Our starting design was a 70-residue minibinder, modelled with its three helices lying against the flagellar protein FliS from Sulfoacidibacillus.

The target sequence: MNPADVYRQQSVLTAPLPVKLAKLHERGALLTRQVRHFTENNEILRARDAITQIEDIITFLRSSLNPDLEVSSYVEATYIFYYDMAVSWYIDPNKVSEGYDSMLEFWESWARTWSQVRD

The starting binder: MPRLSPFSPRDLVRAAQAYLRANPDEARSLFLPPPNGSPESRERRERGLRILNRFLERIERGDDGDDRRR

The two are predicted to dock like this:
């Protein structure tokens, strides 16, 4: 284990919750770009692997939503929509072009939102 | 906000984001219960944080992406 990895892990573990959420959504955006890249290059198995990782992130976010908040049902509705989009991409990768911009904006706008949550 | 159901997914995302920016205490509690709740609530929070941290550790260790932003 190299020292840079140890320091990076410690910084992640101590980061505030909004910072952690922003980084997770940035990962979603990266994975979305990878899905398009692999699909365009006909690397379908790699595209599906990236799609599965997108599904895993959304599944975590859905299961972690605080049921005590009224706003959670609205946020969950948006997660259901993009989870279904990821499933549709897995079933038929030709559909990636139809939803790519929407999925990318979803991840990037949430990453920005979480980076702006203060106090 | 049940009256927002006819809106597009993009409209729902924007509305939820605007709401959470205006309500930062609620935003901090969106995914995990607050730290000063019941014993069951605190256990849920700790489990969620452990899972979230595992995602982040794997991203940081294996992520070749945009890791240099400040």
């Amino acid at each position: 284990m190299n020292p840079a990895d140890v320091y990076r892990q410690q910084s992640v573990l101590t980061a505030p919750l909004p910072v952690k959420l922003a980084k997770l959504h940035e990962r979603g955006a990266l994975l979305t770009r990878q899905v398009r890249h692999f699909t365009e290059n006909n690397e379908i198995l790699r595209a599906r692997d990236a799609i599965t990782q997108i599904e895993d992130i959304i599944t975590f976010l859905r299961s972690s939503l605080n049921p005590d908040l009224e706003v959670s049902s609205y946020v969950e509705a948006t997660y259901i929509f993009y989870y279904d989009m990821a499933v549709s991409w897995y079933i038929d990768p030709n559909k990636v072009s139809e939803g790519y911009d929407s999925m990318l904006e979803f991840w990037e706008s949430w990453a920005r939102t979480w980076s702006q949550v203060r106090d | 906000m049940p009256r927002l159901s006819p809106f597009s997914p993009r409209d729902l995302v924007r509305a939820a984001q605007a709401y959470l920016r205006a309500n930062p205490d609620e935003a901090r509690s969106l995914f995990l219960p607050p730290p000063n709740g019941s014993p069951e609530s605190r256990e849920r929070r700790e489990r969620g944080l452990r899972i979230l941290n595992r995602f982040l550790e794997r991203i940081e260790r294996g992520d070749d992406g945009d890791d240099r932003r400040r």

Every structure and outcome here was computed, so the verdicts reflect predictions rather than measured affinities.

The binder's first helix set Val13, Ala16, Gln17 and Leu20 around the target's Trp110. At the end of its second helix and just beyond, Leu30 and Phe31 met a hydrophobic patch around target Leu65 and Trp114. Its third helix laid Ile51, Leu52, Phe55 and Leu56 across a surface that included target Lys20, Leu24, Ile57 and Phe60. Each variant was made from the best design so far, which I'll call the parent sequence.

## Variant 1: L32H

We began with L32H, in the loop after the binder's second helix, where the leucine rested against target Leu17. Relative to the parent sequence, this variant was predicted to bind far worse. It could not be placed reliably on the target, leaving no new contacts to inspect. A rigid, polar ring may have fitted poorly where leucine had sat, and the swap was dropped.

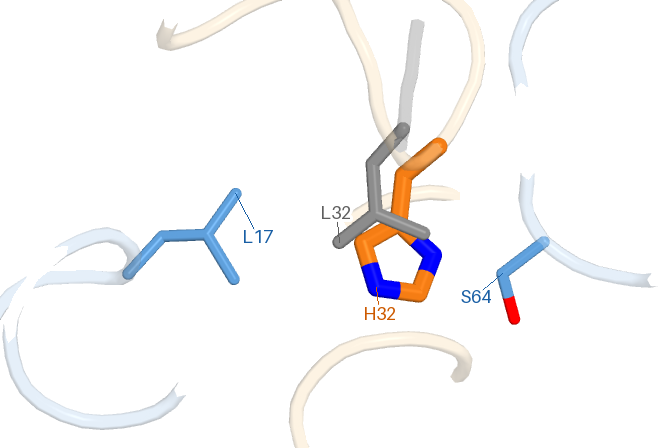
L32H near target Leu17 and Ser64, with the old side chain in gray, the new one in orange and target residues in blue. Dashes in these pictures mark polar contacts in a single prediction; the text goes by what most predictions agree on, which may be fewer bonds.

## Variant 2: R28E

R28E reversed a charge in the second helix, where the arginine hydrogen-bonded to the backbone of target Arg118 and lay against Asp119. The swap seemed inconsequential for predicted binding and was not kept. The glutamate met target Pro18 instead, suggesting that the arginine's hold on the target's tail was dispensable.

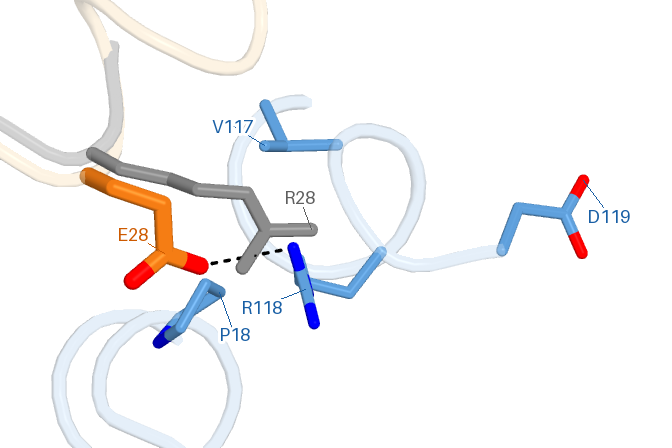
R28E with target Pro18, Val117, Arg118 and Asp119.

## Variant 3: A16W/F31Y/D63V

Next came A16W/F31Y/D63V. Binder Ala16 touched target Trp110, binder Phe31 sat among target Leu21, Leu61, Ser64, Leu65, Tyr79 and Trp114, and the binder's loop residue Asp63 formed a salt bridge with target Arg27. The prediction flagged a possible affinity loss, so the parent sequence stayed.

The tryptophan lay against target Val71 and Tyr74 instead of Trp110, and the valine lost the salt bridge. The tyrosine kept its neighbours and added a hydrogen bond to target Tyr79. Extra bulk, lost charge or a hydroxyl in oily surroundings could each have been responsible.

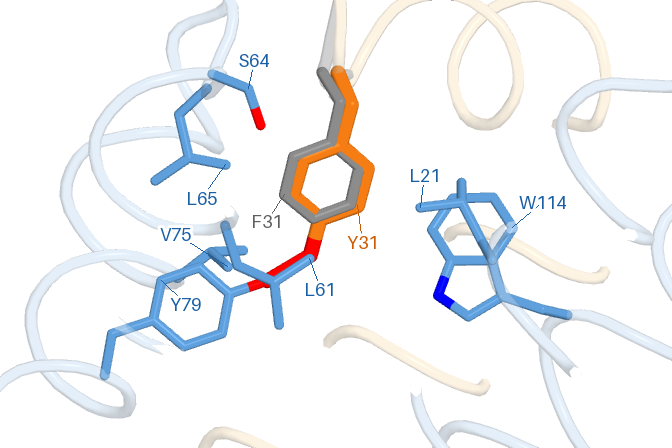
F31Y among target Leu21, Leu61, Leu65, Tyr79 and Trp114.

## Variant 4: L52D

L52D put an acid into the third helix, where the leucine leaned on target Lys20 and Phe60. With this swap, the modelled complex seemed more loosely bound, and leucine stayed. The aspartate kept both neighbours, reached target Leu17 and even formed a salt bridge with Lys20. That pairing probably could not repay the cost of placing a charge against a phenyl ring.

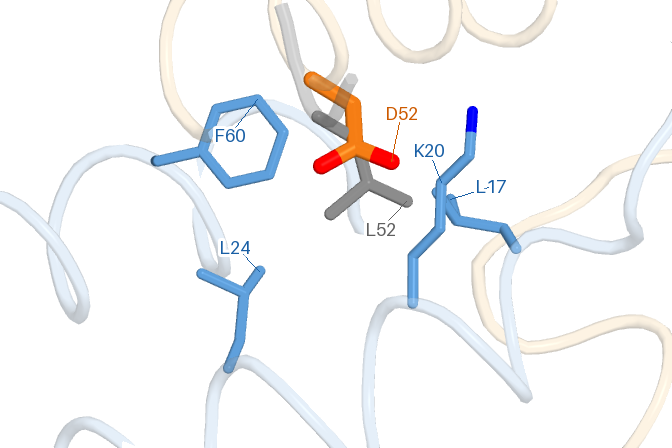
L52D with target Leu17, Lys20, Leu24 and Phe60.

## Variant 5: R14L

In the first helix, R14L replaced an arginine that formed a salt bridge with target Glu105. The binder bearing it was predicted to stick about as well as the parent sequence, which was retained. The leucine found no lasting partner, so the bridge apparently contributed little, as is common when water competes for the charges.

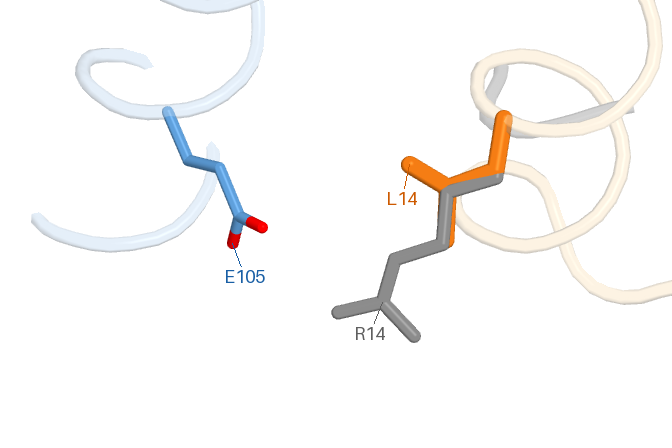
R14L beside target Glu105.

## Variant 6: F55W

F55W enlarged a ring in the third helix that rested on target Leu24 and Ile57. Relative to the parent sequence, it probably bound better, according to the prediction, and it was carried forward.

The tryptophan kept both contacts and extended to target Gln53 and Asp56, while binder Leu52 picked up target Leu24. The broader indole likely covered more of the target's helix while preserving the hydrophobic fit.

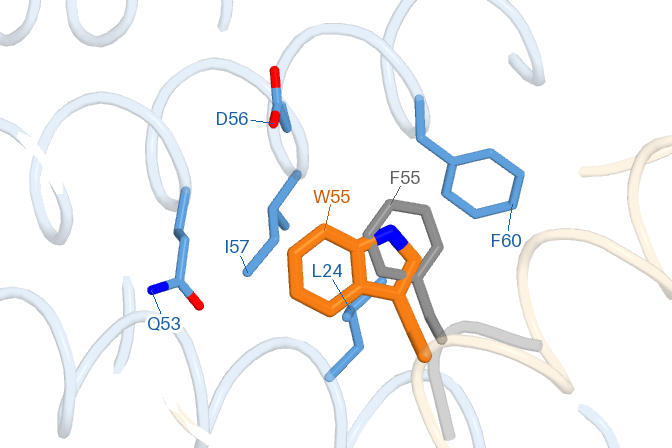
F55W with target Leu24, Gln53, Asp56, Ile57 and Phe60.

## Variant 7: R21E/F31Y/I59V

R21E/F31Y/I59V spanned the interface. Binder Arg21, in the first helix, hydrogen-bonded to target Thr113, binder Phe31 occupied the hydrophobic patch, and binder Ile59, in the third helix, touched target Arg27. Placed in the parent sequence, these swaps seemed strongly unfavorable to predicted binding, and none was kept.

Yet the glutamate still bonded to target Thr113, the valine still met Arg27, and the tyrosine again bonded to Tyr79. These contacts did not explain so large a loss. F31Y had now appeared in two losing variants, though never alone.

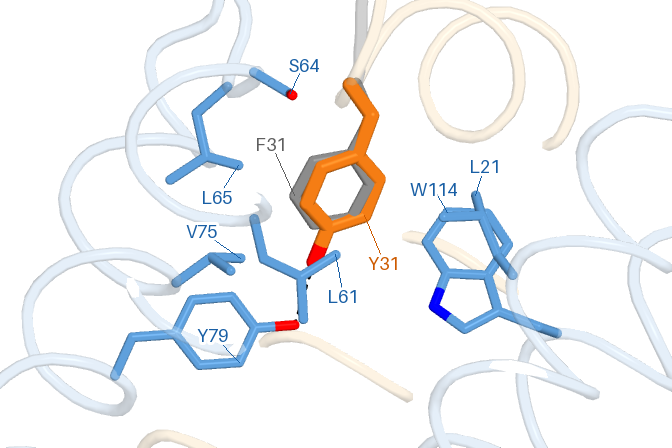
F31Y with target Leu21, Leu65, Val75, Tyr79 and Trp114.

## Variant 8: V13A/R21F/G48P

Before V13A/R21F/G48P, the valine contacted target Thr78, Phe106 and Trp110, the arginine bonded to target Thr113, and the glycine, in the third helix, grazed target Phe60. This combination drew a flag for a possible loss of predicted affinity and was set aside.

The alanine retained only target Trp110, the phenylalanine merely brushed Gln116, and the proline skimmed Phe60 and Ser64. Thinner packing was a plausible cause, as was proline's tendency to disturb a helix.

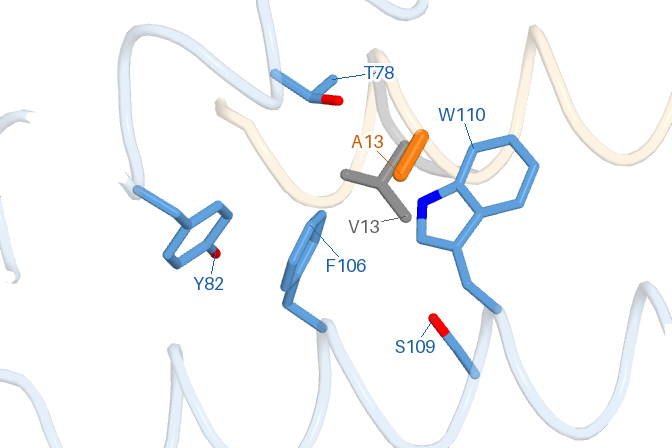
V13A with target Thr78, Tyr82, Phe106, Ser109 and Trp110.

## Variant 9: M1L

M1L changed the binder's first residue, which had no stable contact with the target. With this swap, the modelled complex seemed about as tightly bound, and the parent sequence stood. The leucine was equally unattached, as one might expect at a loose chain end.

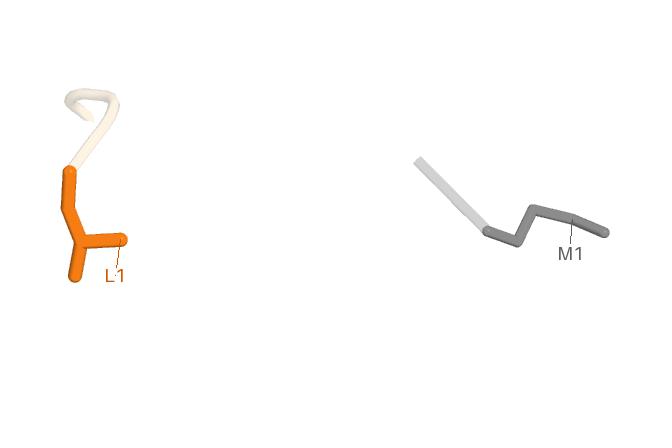
M1L, with the old binder overlaid on the new pose and no target residue near enough to draw.

## Variant 10: L12S/R21N/F31A

L12S/R21N/F31A shortened three side chains. The leucine, in the first helix, grazed target Ala77 and Thr78, the arginine bonded to target Thr113, and the phenylalanine spread across the hydrophobic patch. The binder bearing these swaps was expected to stick worse than the parent sequence and was discarded.

The serine and asparagine made only glancing contacts. The alanine kept target Leu21 and Trp114 and made a backbone hydrogen bond to Ser64, but lost Leu61, Leu65 and Tyr79. A methyl group may have been too small here, although the other swaps could have contributed.

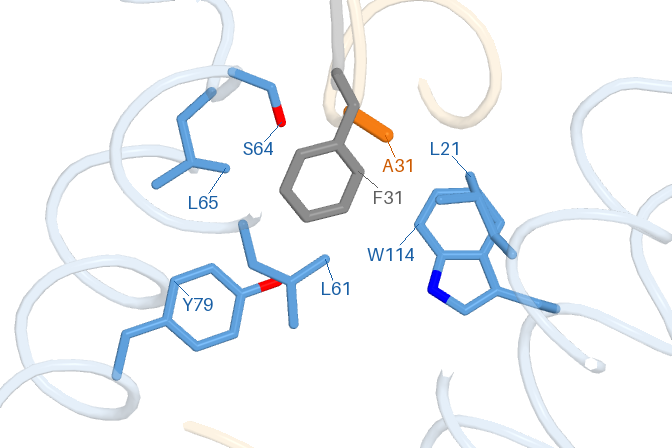
F31A among target Leu21, Leu61, Ser64, Leu65, Tyr79 and Trp114.

## Variant 11: R68E

R68E reversed a charge in the binder's tail, where the arginine just brushed target Asp49. Relative to the parent sequence, predicted binding was about the same, and the swap was left behind. The glutamate held no steady contact, suggesting that this position had little stake in the interface.

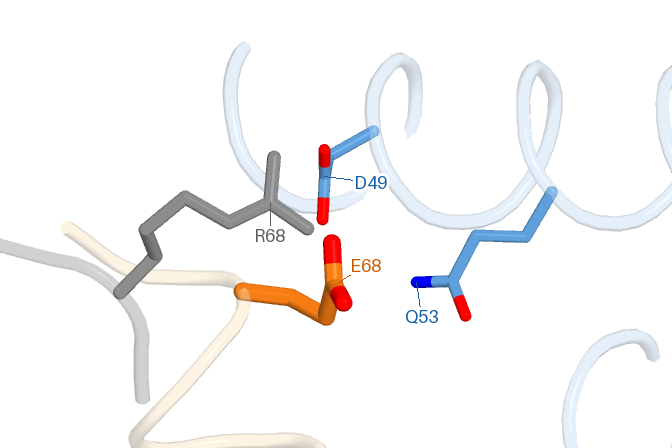
R68E near target Asp49 and Gln53.

## Variant 12: E26Q

E26Q neutralized a second-helix glutamate that lay against target Leu69. It seemed to make little difference to computed binding and was not adopted. The similarly shaped glutamine touched the same leucine, so that contact probably did not depend on charge.

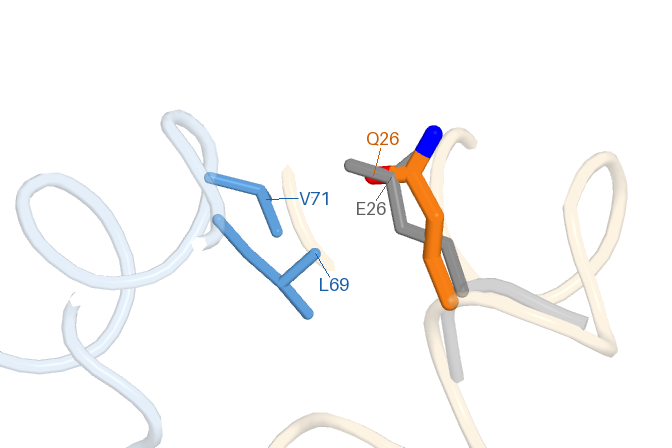
E26Q with target Leu69 and Val71.

## Variant 13: Y19F/L56W/I59E

Y19F/L56W/I59E altered the first and third helices. The tyrosine touched target Val71, the leucine sat among target Val12, Lys20 and Lys23, and the isoleucine met target Arg27. The prediction flagged a possible large loss of affinity, and the parent sequence stayed.

No dependable arrangement of the complex emerged. The tryptophan may have crowded its site, or the glutamate may have disrupted packing, but I cannot assign the loss to any one swap.

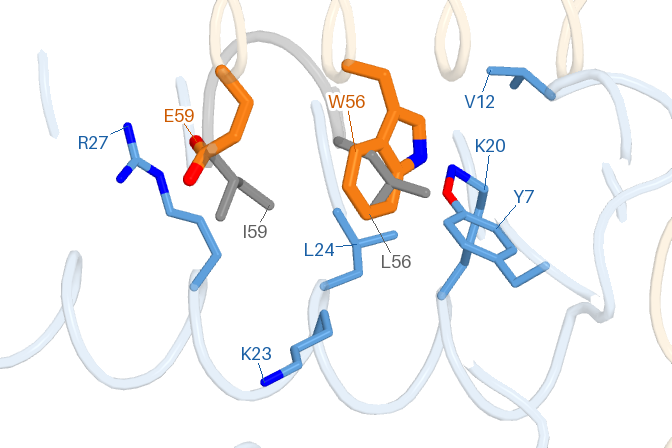
L56W/I59E with target Tyr7, Val12, Lys20, Lys23, Leu24 and Arg27.

## Variant 14: D66I

Back in the binder's tail, D66I replaced an aspartate that touched target Phe38. With isoleucine there, the complex seemed just as tightly bound in the prediction, so aspartate remained. The new side chain reached target Gln34 and Arg46 as well as Phe38. Perhaps the tail was too mobile for the extra packing to matter.

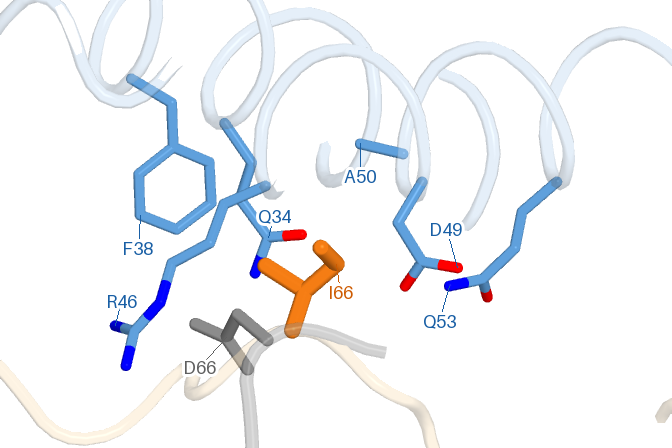
D66I with target Gln34, Phe38 and Arg46.

## Variant 15: M1L/L4F/F31I

M1L/L4F/F31I changed two unattached residues at the binder's start, along with the phenylalanine in the hydrophobic patch. The binder bearing these swaps was predicted to stick better than the parent sequence, and all three were carried forward.

Binder Leu1 now touched target Tyr74, while binder Phe4 found no regular partner. The isoleucine kept target Leu21, Leu65 and Trp114 but gave up Leu61, Ser64 and Tyr79. A compact, branched side chain may have sat more comfortably there. Still, although M1L alone had been neutral, neither of its companions was tested separately, so the credit belonged to the group.

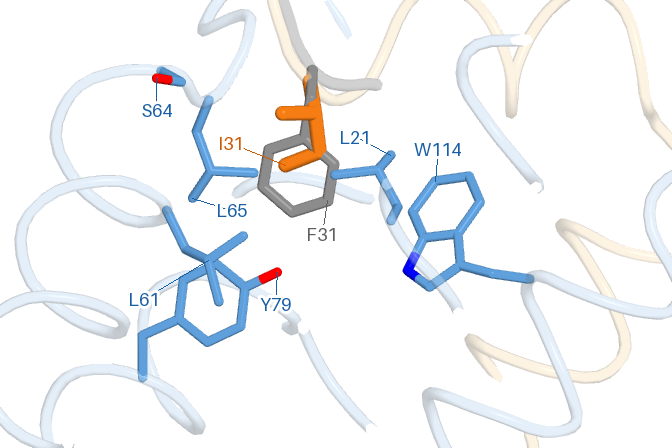
F31I among target Leu21, Leu61, Ser64, Leu65, Tyr79 and Trp114.

## Variant 16: R3P

R3P replaced an arginine in the binder's opening loop that had no lasting target contact. Relative to the parent sequence, it was expected to bind about the same and was not retained. The proline also stayed free of the target, and this loop presumably tolerated its stiffer backbone.

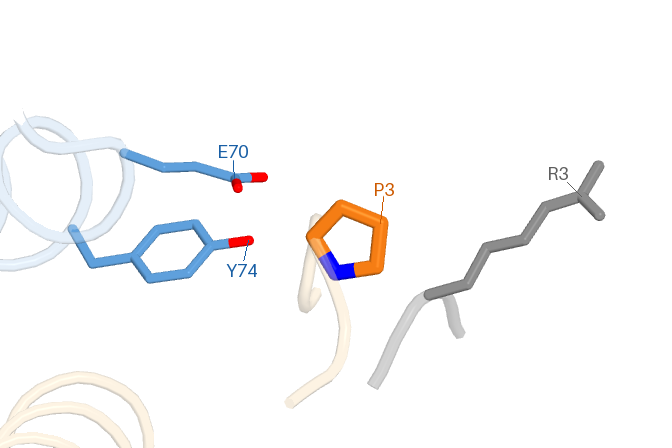
R3P near target Glu70 and Tyr74, with the old binder overlaid on the new pose.

## Variant 17: L32A/L56I/G65I

Then came L32A/L56I/G65I. Binder Leu32 shared a backbone-to-backbone hydrogen bond with target Ser64, binder Leu56 met target Val12, Lys20 and Lys23, and binder Gly65, in the tail, skimmed target Gln34, Asp49 and Gln53. Together the swaps seemed inconsequential for predicted binding, and the parent sequence stood.

The alanine preserved the backbone bond, binder Ile56 kept the leucine's neighbours, and binder Ile65 settled against target Gln34. Little was disturbed, probably because a backbone bond needs no particular side chain and isoleucine resembles leucine.

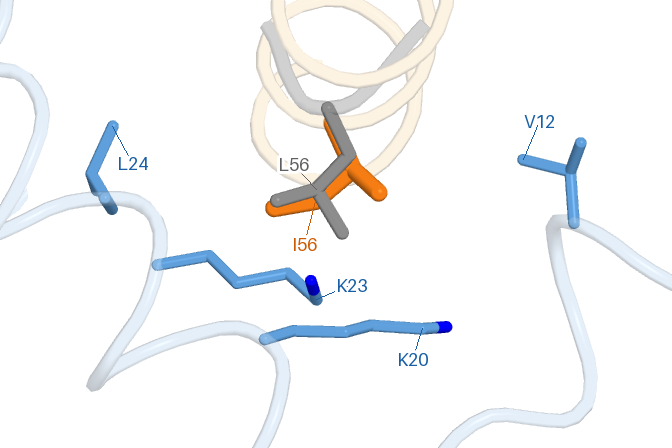
L56I with target Val12, Lys20, Lys23 and Leu24.

## Variant 18: R21S

R21S shortened the first-helix arginine that hydrogen-bonded to target Thr113 and lay against Gln116. The prediction flagged a possible affinity gain, and this variant became the parent sequence.

The serine only grazed those residues. Elsewhere, binder Val13 regained target Phe106, binder Leu32 regained target Leu17, and binder Arg14 paired again with target Glu105. Removing a long side chain may have let the binder settle more closely. Glutamate, phenylalanine and asparagine had all appeared here in losing variants, but each was larger than serine and came with other swaps.

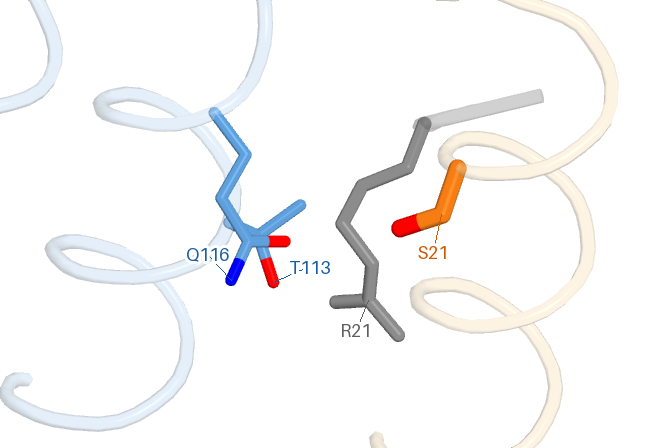
R21S beside target Thr113 and Gln116.

## Variant 19: L32Y

L32Y replaced the loop leucine, which now touched target Leu17 and Ser64 and shared a backbone hydrogen bond with the latter. With this swap, the modelled complex seemed far more loosely bound, and leucine stayed.

The tyrosine kept those contacts and added target Phe60, while binder Trp55 lost target Gln53. Histidine had also fared badly here, whereas alanine was tolerated in combination, so a bulky ring may have strained the fit of this loop.

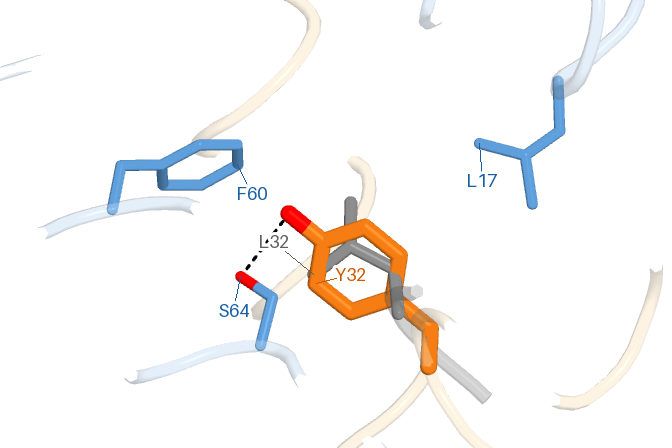
L32Y with target Leu17, Phe60 and Ser64.

## The resulting design

The best design overall was variant 18, carrying M1L/L4F/R21S/F31I/F55W. It was predicted to bind far better than the starting design, with a confidently modelled interface.

Its sequence: LPRFSPFSPRDLVRAAQAYLSANPDEARSLILPPPNGSPESRERRERGLRILNRWLERIERGDDGDDRRR

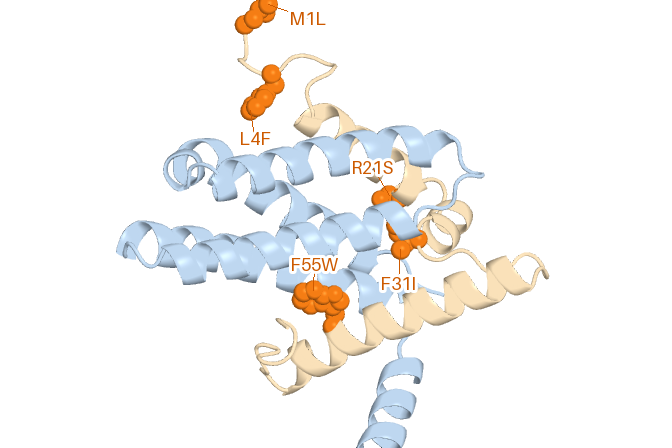
The whole final complex, with the target in pale blue, the binder in pale orange and side chains that differ from the start as orange spheres.

So what did this target want from a binder? The predictions favored hydrophobic packing in three regions. In the first helix, binder Val13, Ala16, Gln17 and Leu20 surrounded target Trp110, and a small serine did better than arginine at position 21. In the middle, binder Leu30 and Ile31 covered target Leu65 and Trp114, supported by backbone hydrogen bonds to target Ser64 and Asn66, though isoleucine's advantage was never isolated. In the third helix, the predictions favored leucine at 52 and the broad ring of tryptophan at 55, and accepted leucine or isoleucine at 56.

They argued most directly against rings at binder position 32 and aspartate at 52. With less certainty, because the swaps came in groups, they discouraged tyrosine or alanine at 31, alanine at 13, tryptophan at 16 or 56, proline at 48 and replacing the isoleucine at 59. Charges at binder positions 3, 14, 26, 28, 66 and 68 mattered little. Side chains of suitable size and shape at the hydrophobic sites seemed to count for more in predicted binding than an added salt bridge or hydrogen bond.